The binder, a nanobody, covered a patch of helices and loops on thymidylate kinase from an Acidobacteriota bacterium, where aromatic and aliphatic side chains lay among arginines and glutamates. All structures and binding outcomes here are predictions, with no measured affinities behind them.

Target sequence: MGTLVALEGIDGSGKSTQASLLNDQLRDRGFDSVVFREPGDSVFGDKLRQQFRDGRTISAKEEARLFIEDRRIDVNENIRPALVAGKVVVMDRYYFSTMAYQGALGLNTYQLQKTNELFAPKPDLTLILDLPAETSAERIRAARGLPDSYEGTEYLRRVRELFLEFCGSDVVAVDAETEVGELSAKILRKVLAVVEGP

Starting nanobody: QVQLVESGGGLVQAGGSLRLSCAASGFIFSSYVMAWFRRAPGKEREFVAAIIGGSDITFYTDSVKGRFTISRDHAKNTVSLQMNSLRPEDTAVYYCAAYSPPFGEGELYLYWGQGTRVTVSA

Co-folded model of the target and the binder:
């Protein structure tokens, strides 16, 4: 079986950039690596993107269900086959994102984790690219009618808190408020420790 | 179609209480951040309080902590602001607001009510 690594974090933490850099660096070192991102290309992923693009009309519970169904397809069609082929699989978001974002909307994070782990392979390493919510808001600049004294960070602050609560032996936070190259080097060091392991 | 309608404003003496209400329609209440803002004469609109979707986690600006309580009724799709120990400085038009929390590259959608006037006399 191959190695599964997940990159997680709030919006603007640099997950996609870092996933791409990590993949390139692993390939340069002779590893057969691949990047997948969630939500994927399923009909469920399409509906989630429509909801976020056009404004939500479904509950947090239904959102979580759509993420889980999209993930079932991603696991069956992409993740598990790549792991069976012995690849290093790098996820740009995985089920810890569902736990953090939908948990911040009030869903039970432990129940979400249990549901996902019934079918989804547990990562060998999850890296939380940790970023203050205020910095995230600055990076993801969106059309806002909010006053200058209100950044709209309450939700992202809660999401960040949840990501940090998930930390443990296989879930490690790294400071994402650094230069891209410095962050990339930290990530690579931690991933190589798992891939090359004892 | 999203609509936010405030009610409960009025004239009250300093030290008194008022309860503002915001009736919301056209969206799933538990998936949004609901907030109250206010605009005092000659000032910009400022944040007062917010409550996150289904989690009921609340936030307050410092000047109202301990005096104001934001709450909501999921069954009625309403958010309320209980304002106690009112001061003349709380005189403002109070606005209900709702916004969709960000995820990925989606747009932030921000909706405003028409406002309800609160006057606190000395």
């Amino acid at each position: 079986m191959g190695t599964l690594v997940a990159l997680e974090g709030i919006d603007g933490s640099g997950k996609s950039t870092q996933a791409s850099l990590l993949n390139d660096q692993l390939r340069d070192r002779g590893f057969d690596s691949v990047v997948f991102r969630e939500p994927g290309d399923s009909v469920f992923g399409d509906k989630l993107r429509q909801q976020f693009r056009d404004g939500r009309t479904i509950s947090a519970k239904e959102e979580a269900r759509l993420f889980i169904e999209d993930r079932r397809i991603d696991v069956n069609e992409n993740i598990r086959p790549a792991l069976v082929a012995g690849k290093v699989v790098v996820m740009d978001r995985y089920y810890f994102s569902t736990m953090a974002y939908q948990g911040a909307l009030g869903l039970n994070t432990y129940q979400l984790q249990k549901t996902n782990e019934l079918f989804a392979p547990k990562p060998d390493l999850t890296l939380i690219l940790d970023l203050p919510a205020e910095t995230s808001a600055e990076r993801i600049r969106a059309a806002r009618g909010l006053p200058d004294s209100y950044e709209g960070t309450e939700y992202l602050r809660r999401v960040r808190e949840l990501f940090l609560e998930f930390c443990g032996s296989d879930v490690v936070a790294v400071d994402a408020e650094t230069e891209v190259g410095e962050l990339s080097a930290k990530i690579l060091r931690k991933v190589l420790a798992v891939v090359e392991g004892p | 179609q999203v609509q936010l309608v405030e009610s409960g404003g009025g004239l009250v003496q300093a030290g008194g209480s008022l309860r503002l209400s915001c009736a919301a329609s056209g969206f799933i209440f538990s998936s949004y951040v609901m907030a109250w803002f206010r605009r005092a004469p000659g000032k910009e609109r400022e944040f007062v309080a917010a409550i996150i979707g289904g989690s009921d986690i609340t936030f307050y600006t410092d000047s109202v902590k301990g005096r104001f309580t934001i709450s909501r009724d999921h069954a009625k799709n309403t958010v309320s602001l209980q304002m106690n120990s009112l001061r003349p400085e709380d005189t403002a038009v109070y606005y209900c607001a709702a916004y969709s929390p960000p995820f990925g590259e989606g747009e932030l959608y921000l909706y405003w009510g028409q406002g309800t006037r609160v006057t606190v006399s000395a």

Residues are numbered sequentially along each chain, not by an antibody scheme. Mutations always belong to the binder, whose three binding loops are called CDR1, CDR2 and CDR3.

## Round 1: I57Y

In CDR2, I57Y replaced an isoleucine that rested against target Arg158. The variant was predicted to perform on par with the starting design, which remained the current lead. The tyrosine kept that packing and added a hydrogen bond to the arginine, but losses elsewhere, including the bond from binder Ser55 to the backbone of target Ala104, may have cancelled the benefit.

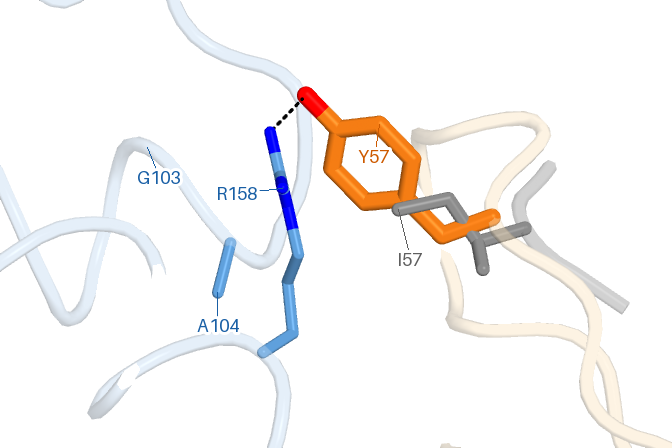
I57Y near target Ala104 and Arg158, with the old side chain gray, the new one orange and target residues blue. In every panel, a dashed line is a polar contact in that particular model; a bond that most other predictions lack is treated as absent in the text.

## Round 2: I57Y and E105G

I57Y, beside target Arg158, was paired with E105G, which removed a CDR3 glutamate lacking any lasting target contact. With both mutations, the target was predicted to find the binder a tighter partner, and both were carried forward. Tyr57 lay against the arginine, while Gly105 grazed target Asp11 and Ile140. Since I57Y alone had been neutral, E105G probably made the difference, perhaps by removing a negative charge near the aspartate.

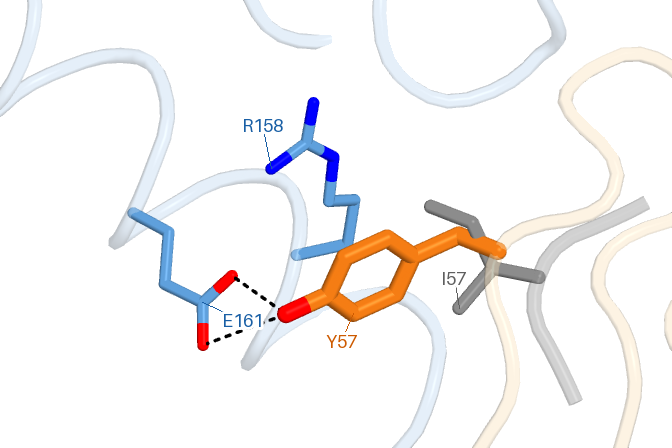
I57Y beside target Arg158 and Glu161.

## Round 3: A50K

A50K put lysine in place of a CDR2 alanine that touched target Glu154. Following this mutation, the binder was predicted to bind far more weakly. No reliable pose emerged. Although lysine and glutamate attract, a site that fitted a methyl group may have had no room for so long a side chain.

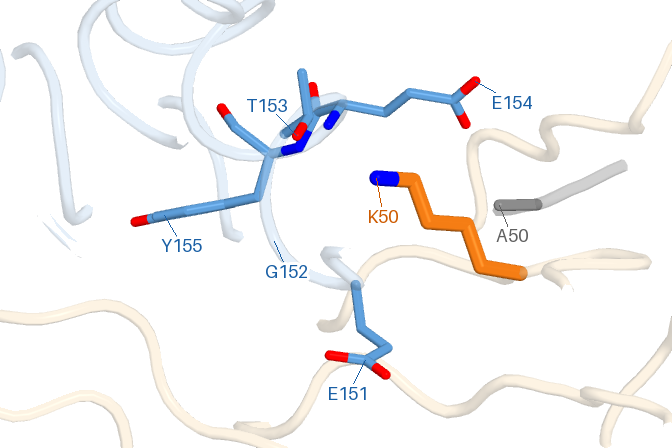
A50K beside the target stretch from Glu151 to Tyr155.

## Round 4: I52W and F59Q

In CDR2, I52W enlarged a residue nestled against target Leu105, Tyr155 and Arg158, and F59Q removed a ring lying on target Glu154 and Arg157. Judged against the current lead, the variant's predicted hold was far looser. It could not be placed with confidence. Crowding by tryptophan was a plausible cause, though neither mutation was tested alone.

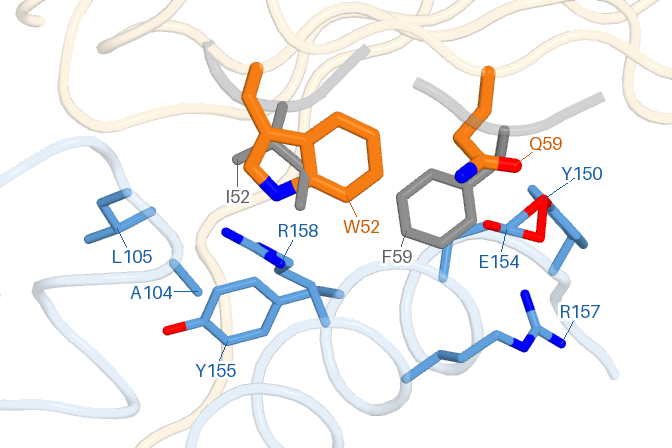
I52W and F59Q among target Leu105, Glu154, Tyr155, Arg157 and Arg158.

## Round 5: I52E and Y99N

I52E put a charge on the position facing target Leu105, Tyr155 and Arg158. In CDR3, Y99N replaced a tyrosine that touched target Tyr150 and hydrogen-bonded to target Glu154. The variant was predicted to perform far worse than the current lead, and its binding geometry was uncertain. Burying an acid, losing the tyrosine's reach, or both could have been responsible.

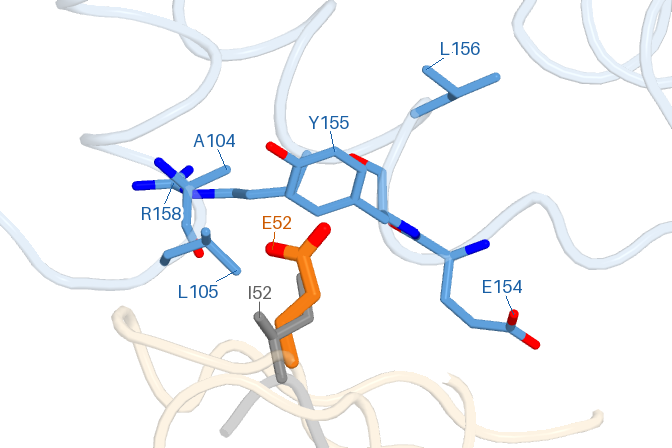
I52E, laid onto the earlier design's pose, near target Leu105, Tyr155 and Arg158.

## Round 6: P101A

P101A changed a CDR3 proline that leaned on target Arg56 and Tyr155 and bonded to the arginine through its backbone. The target was predicted to find this variant a looser partner. Alanine preserved the hydrogen bond and the tyrosine contact but lost the packing against the arginine. That loss, or a less rigid loop, apparently outweighed contacts gained elsewhere.

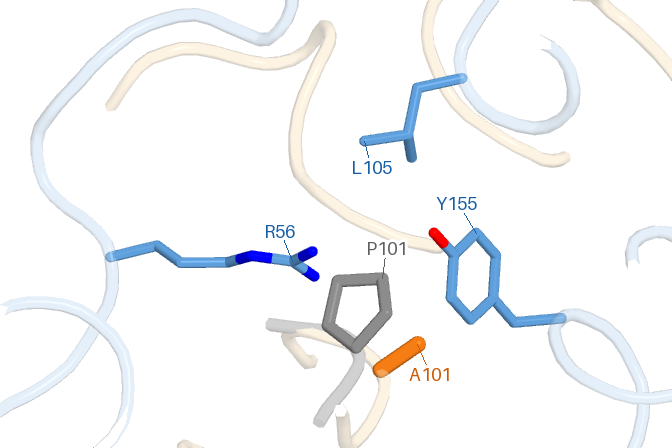
P101A with target Arg56, Leu105 and Tyr155.

## Round 7: E107D

E107D shortened a CDR3 glutamate that touched target Ala142. Following the mutation, predicted binding was weaker. The aspartate left that contact and only brushed target Phe52, Arg53 and Arg144. With charge unchanged, reach may have mattered, although gains at binder Tyr32 and Tyr99 made the contacts an incomplete explanation.

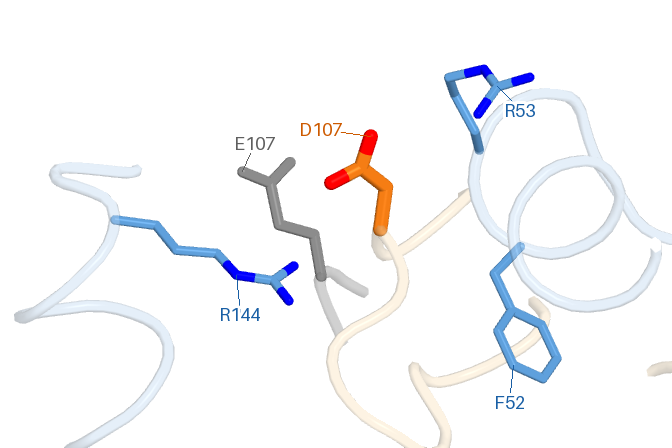
E107D near target Phe52, Arg53 and Arg144, with the old binder laid onto the new pose.

## Round 8: P102G

P102G removed a CDR3 proline that made only glancing contact with target Tyr155. The variant's predicted hold was firmer, and it became the current lead. Glycine itself touched little, but binder Tyr99 gained packing on target Gly152 and hydrogen bonds to the backbone of target Glu154 and Tyr155. A freer loop probably let the tyrosine settle more favorably, despite some contacts lost elsewhere.

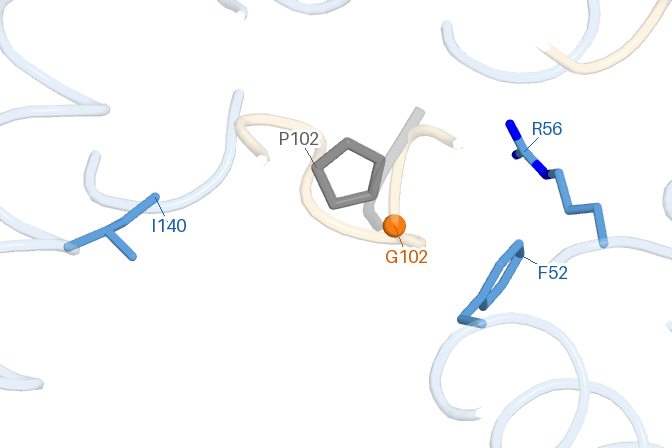
P102G with target Phe52, Arg56 and Ile140.

## Round 9: F59E and G106W

F59E replaced the CDR2 phenylalanine on target Glu154 and Arg157, while G106W replaced a CDR3 glycine that skimmed target Gly152 and Leu156. The variant was predicted to perform better than the current lead, and both mutations were kept. Glu59 formed a salt bridge with target Arg157, despite the like charge of target Glu154 nearby. Trp106 spread over target Ala137, Ile140, Arg141, Leu146 and Glu151, hydrogen-bonding to the last. Either could have helped, and this round alone could not separate them.

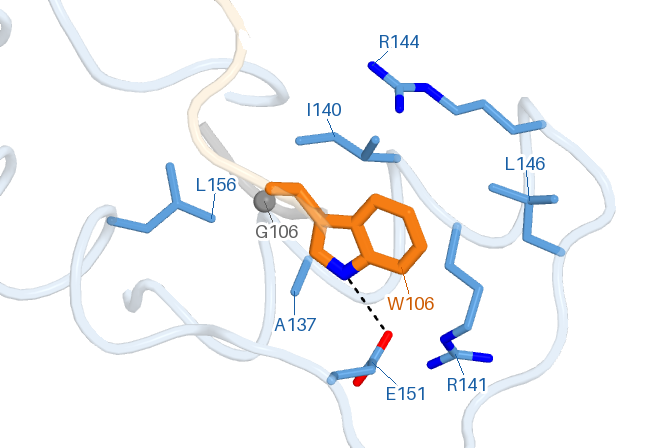
G106W among target Ala137, Ile140, Arg141, Leu146 and Glu151.

## Round 10: W106G

W106G withdrew the tryptophan from that patch around target Ile140 and Glu151. The target was predicted to find the binder an essentially unchanged partner, and the current lead retained Trp106. Glycine merely grazed target Arg144 and Gly152. The tryptophan's broad contact thus seemed to bring little net benefit, pointing to F59E as the main source of the preceding gain.

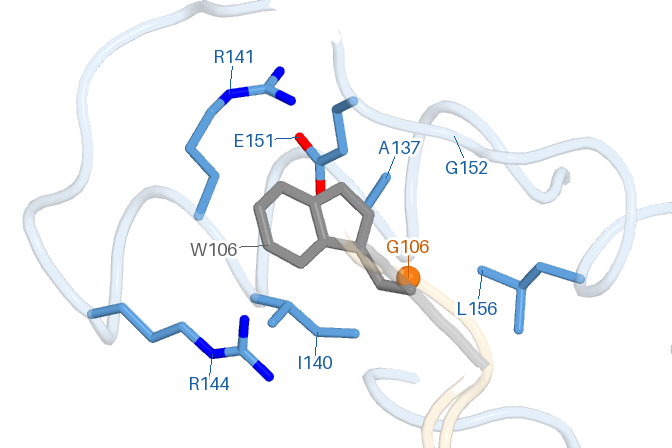
W106G with target Ile140, Arg141, Arg144, Glu151 and Gly152.

## Round 11: S30R and Y57P

S30R enlarged a CDR1 serine in faint contact with target Leu105, and Y57P replaced the CDR2 tyrosine lying on target Arg158 and Glu161. Following these mutations, the binder was expected to bind far more weakly. No dependable pose was found. Proline may have distorted CDR2 while removing the aromatic contact, but the new arginine could not be excluded as a cause.

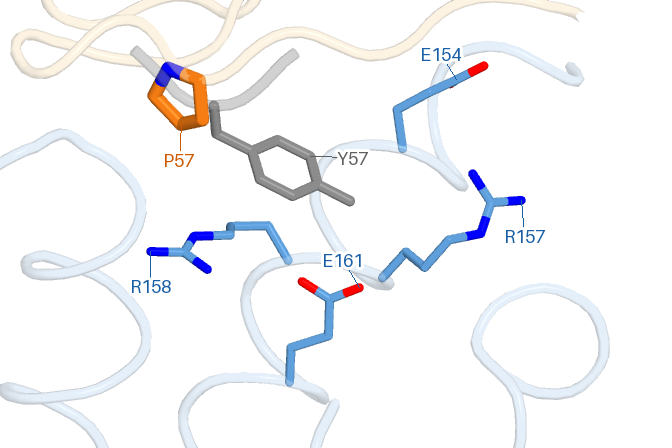
Y57P beside target Glu154, Arg157, Arg158 and Glu161.

## Round 12: Y99F and S100G

In CDR3, Y99F took the hydroxyl from a tyrosine that hydrogen-bonded to the target backbone at Gly152, Glu154 and Tyr155, and to that glutamate's side chain. S100G removed a serine that scarcely reached target Arg56. Against the current lead, the predicted hold was far looser, with no trustworthy pose. Loss of the hydroxyl's bonds was the likeliest reason, though added flexibility from glycine may have contributed.

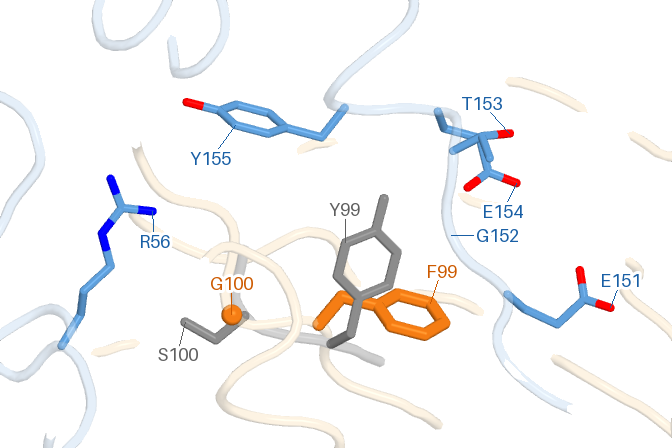
Y99F and S100G with target Arg56, Gly152, Glu154 and Tyr155.

## Round 13: S55D and L108G

S55D changed a CDR2 serine at the edge of target Ala104, Leu105 and Gly106, while L108G removed a CDR3 leucine resting on target Glu151. The variant was predicted to perform worse than the current lead. Asp55 made a salt bridge with target Arg158, but Gly108 had no stable contact, the pose shifted, and binder Ile52 parted from target Leu105 and Arg158. The new ion pair apparently did not repay the lost packing.

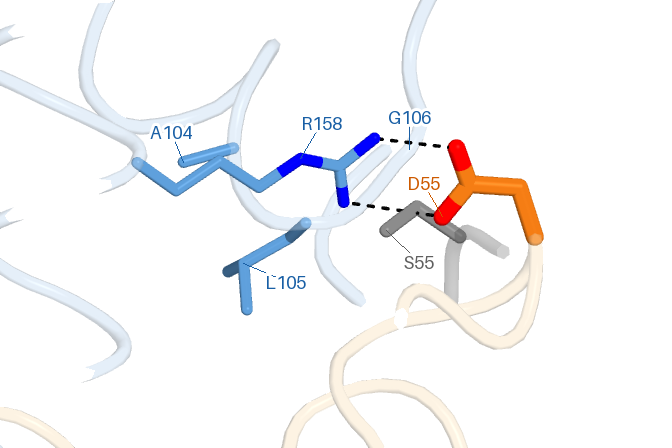
S55D near target Ala104, Leu105, Gly106 and Arg158.

## Round 14: E59Y and L108Y

E59Y replaced the glutamate paired with target Arg157, and L108Y the leucine on target Glu151. With both in place, the target was predicted to find the binder a looser partner. Tyr59 bonded to the backbone of target Glu154 and Arg158, while Tyr108 bonded to that of target Pro147 and covered target Leu146, Ser149 and Glu151. These gains may not have offset losing the salt bridge, Ile52's contact with target Leu105 and Trp106's bond to target Glu151.

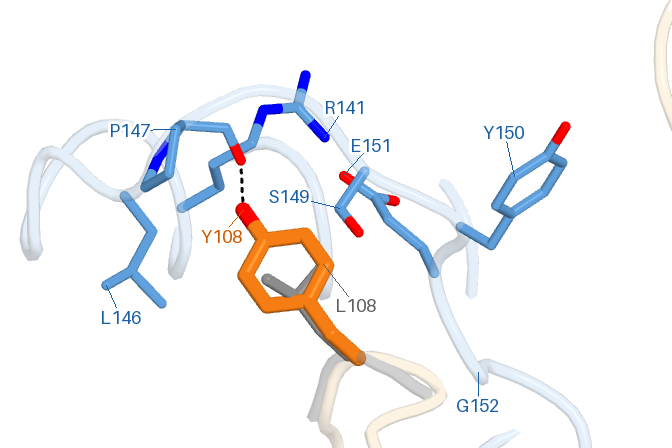
L108Y among target Leu146, Pro147, Ser149 and Glu151.

## Round 15: P101Y and G104F

In CDR3, P101Y replaced the proline linking target Arg56 and Tyr155, and G104F a glycine that lightly touched target Asp11, Phe52, Ile140 and Leu156. Following these mutations, predicted binding was far weaker. The new tyrosine bonded to the backbone of target Gly152 and the phenylalanine met target Pro39, but the binder moved, and its Tyr99 lost bonds to the backbone of target Gly152 and Tyr155. Together, the rings were probably too bulky for the original fit.

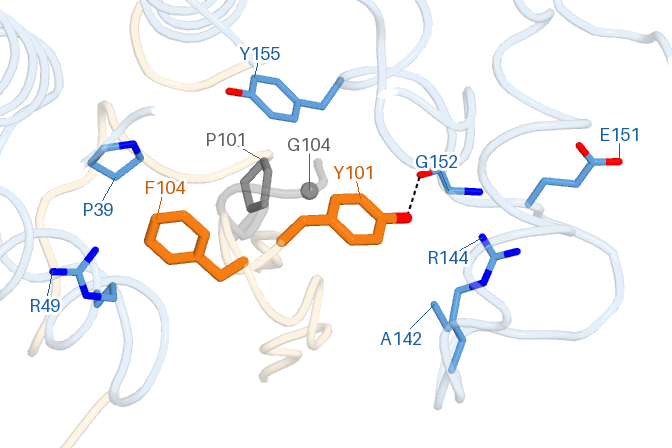
P101Y and G104F with target Pro39, Gly152 and Tyr155.

## What the predictions favored

The best design came from round 9 and carried I57Y, F59E, P102G, E105G and G106W. It was predicted to bind far better than the start, through a confidently modelled interface.

Final sequence: QVQLVESGGGLVQAGGSLRLSCAASGFIFSSYVMAWFRRAPGKEREFVAAIIGGSDYTEYTDSVKGRFTISRDHAKNTVSLQMNSLRPEDTAVYYCAAYSPGFGGWELYLYWGQGTRVTVSA

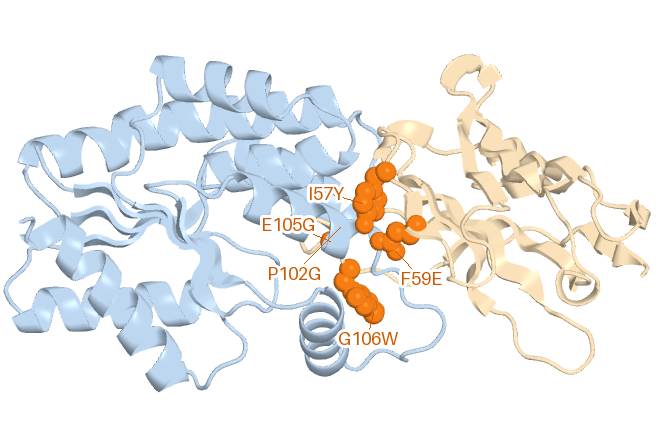
The whole final complex, with the target pale blue, the binder pale orange and side chains that differ from the start as orange spheres.

The predictions favored a binder centered on the target stretch from Tyr150 to Arg158. On the binder, this meant a hydrogen-bonding tyrosine at 99, an acid at 59 facing target Arg157, a small residue at 50 and a moderately sized hydrophobic one at 52, although the evidence for 52 and 99 came from paired mutations. Binder Ile28 and Phe103, and the framework residues around target Tyr150, supplied further packing but were never varied.

In CDR3, the predictions favored glycine at 102 and 105 while retaining Pro101, Glu107 and, less certainly, Gly104 and Leu108. Binder position 57 accepted isoleucine or tyrosine, and 106 glycine or tryptophan. They disfavored lysine at 50 and combinations that put bulk or charge at 52, proline at 57 or rings at 101 and 104, or that stripped Tyr99 of its hydroxyl.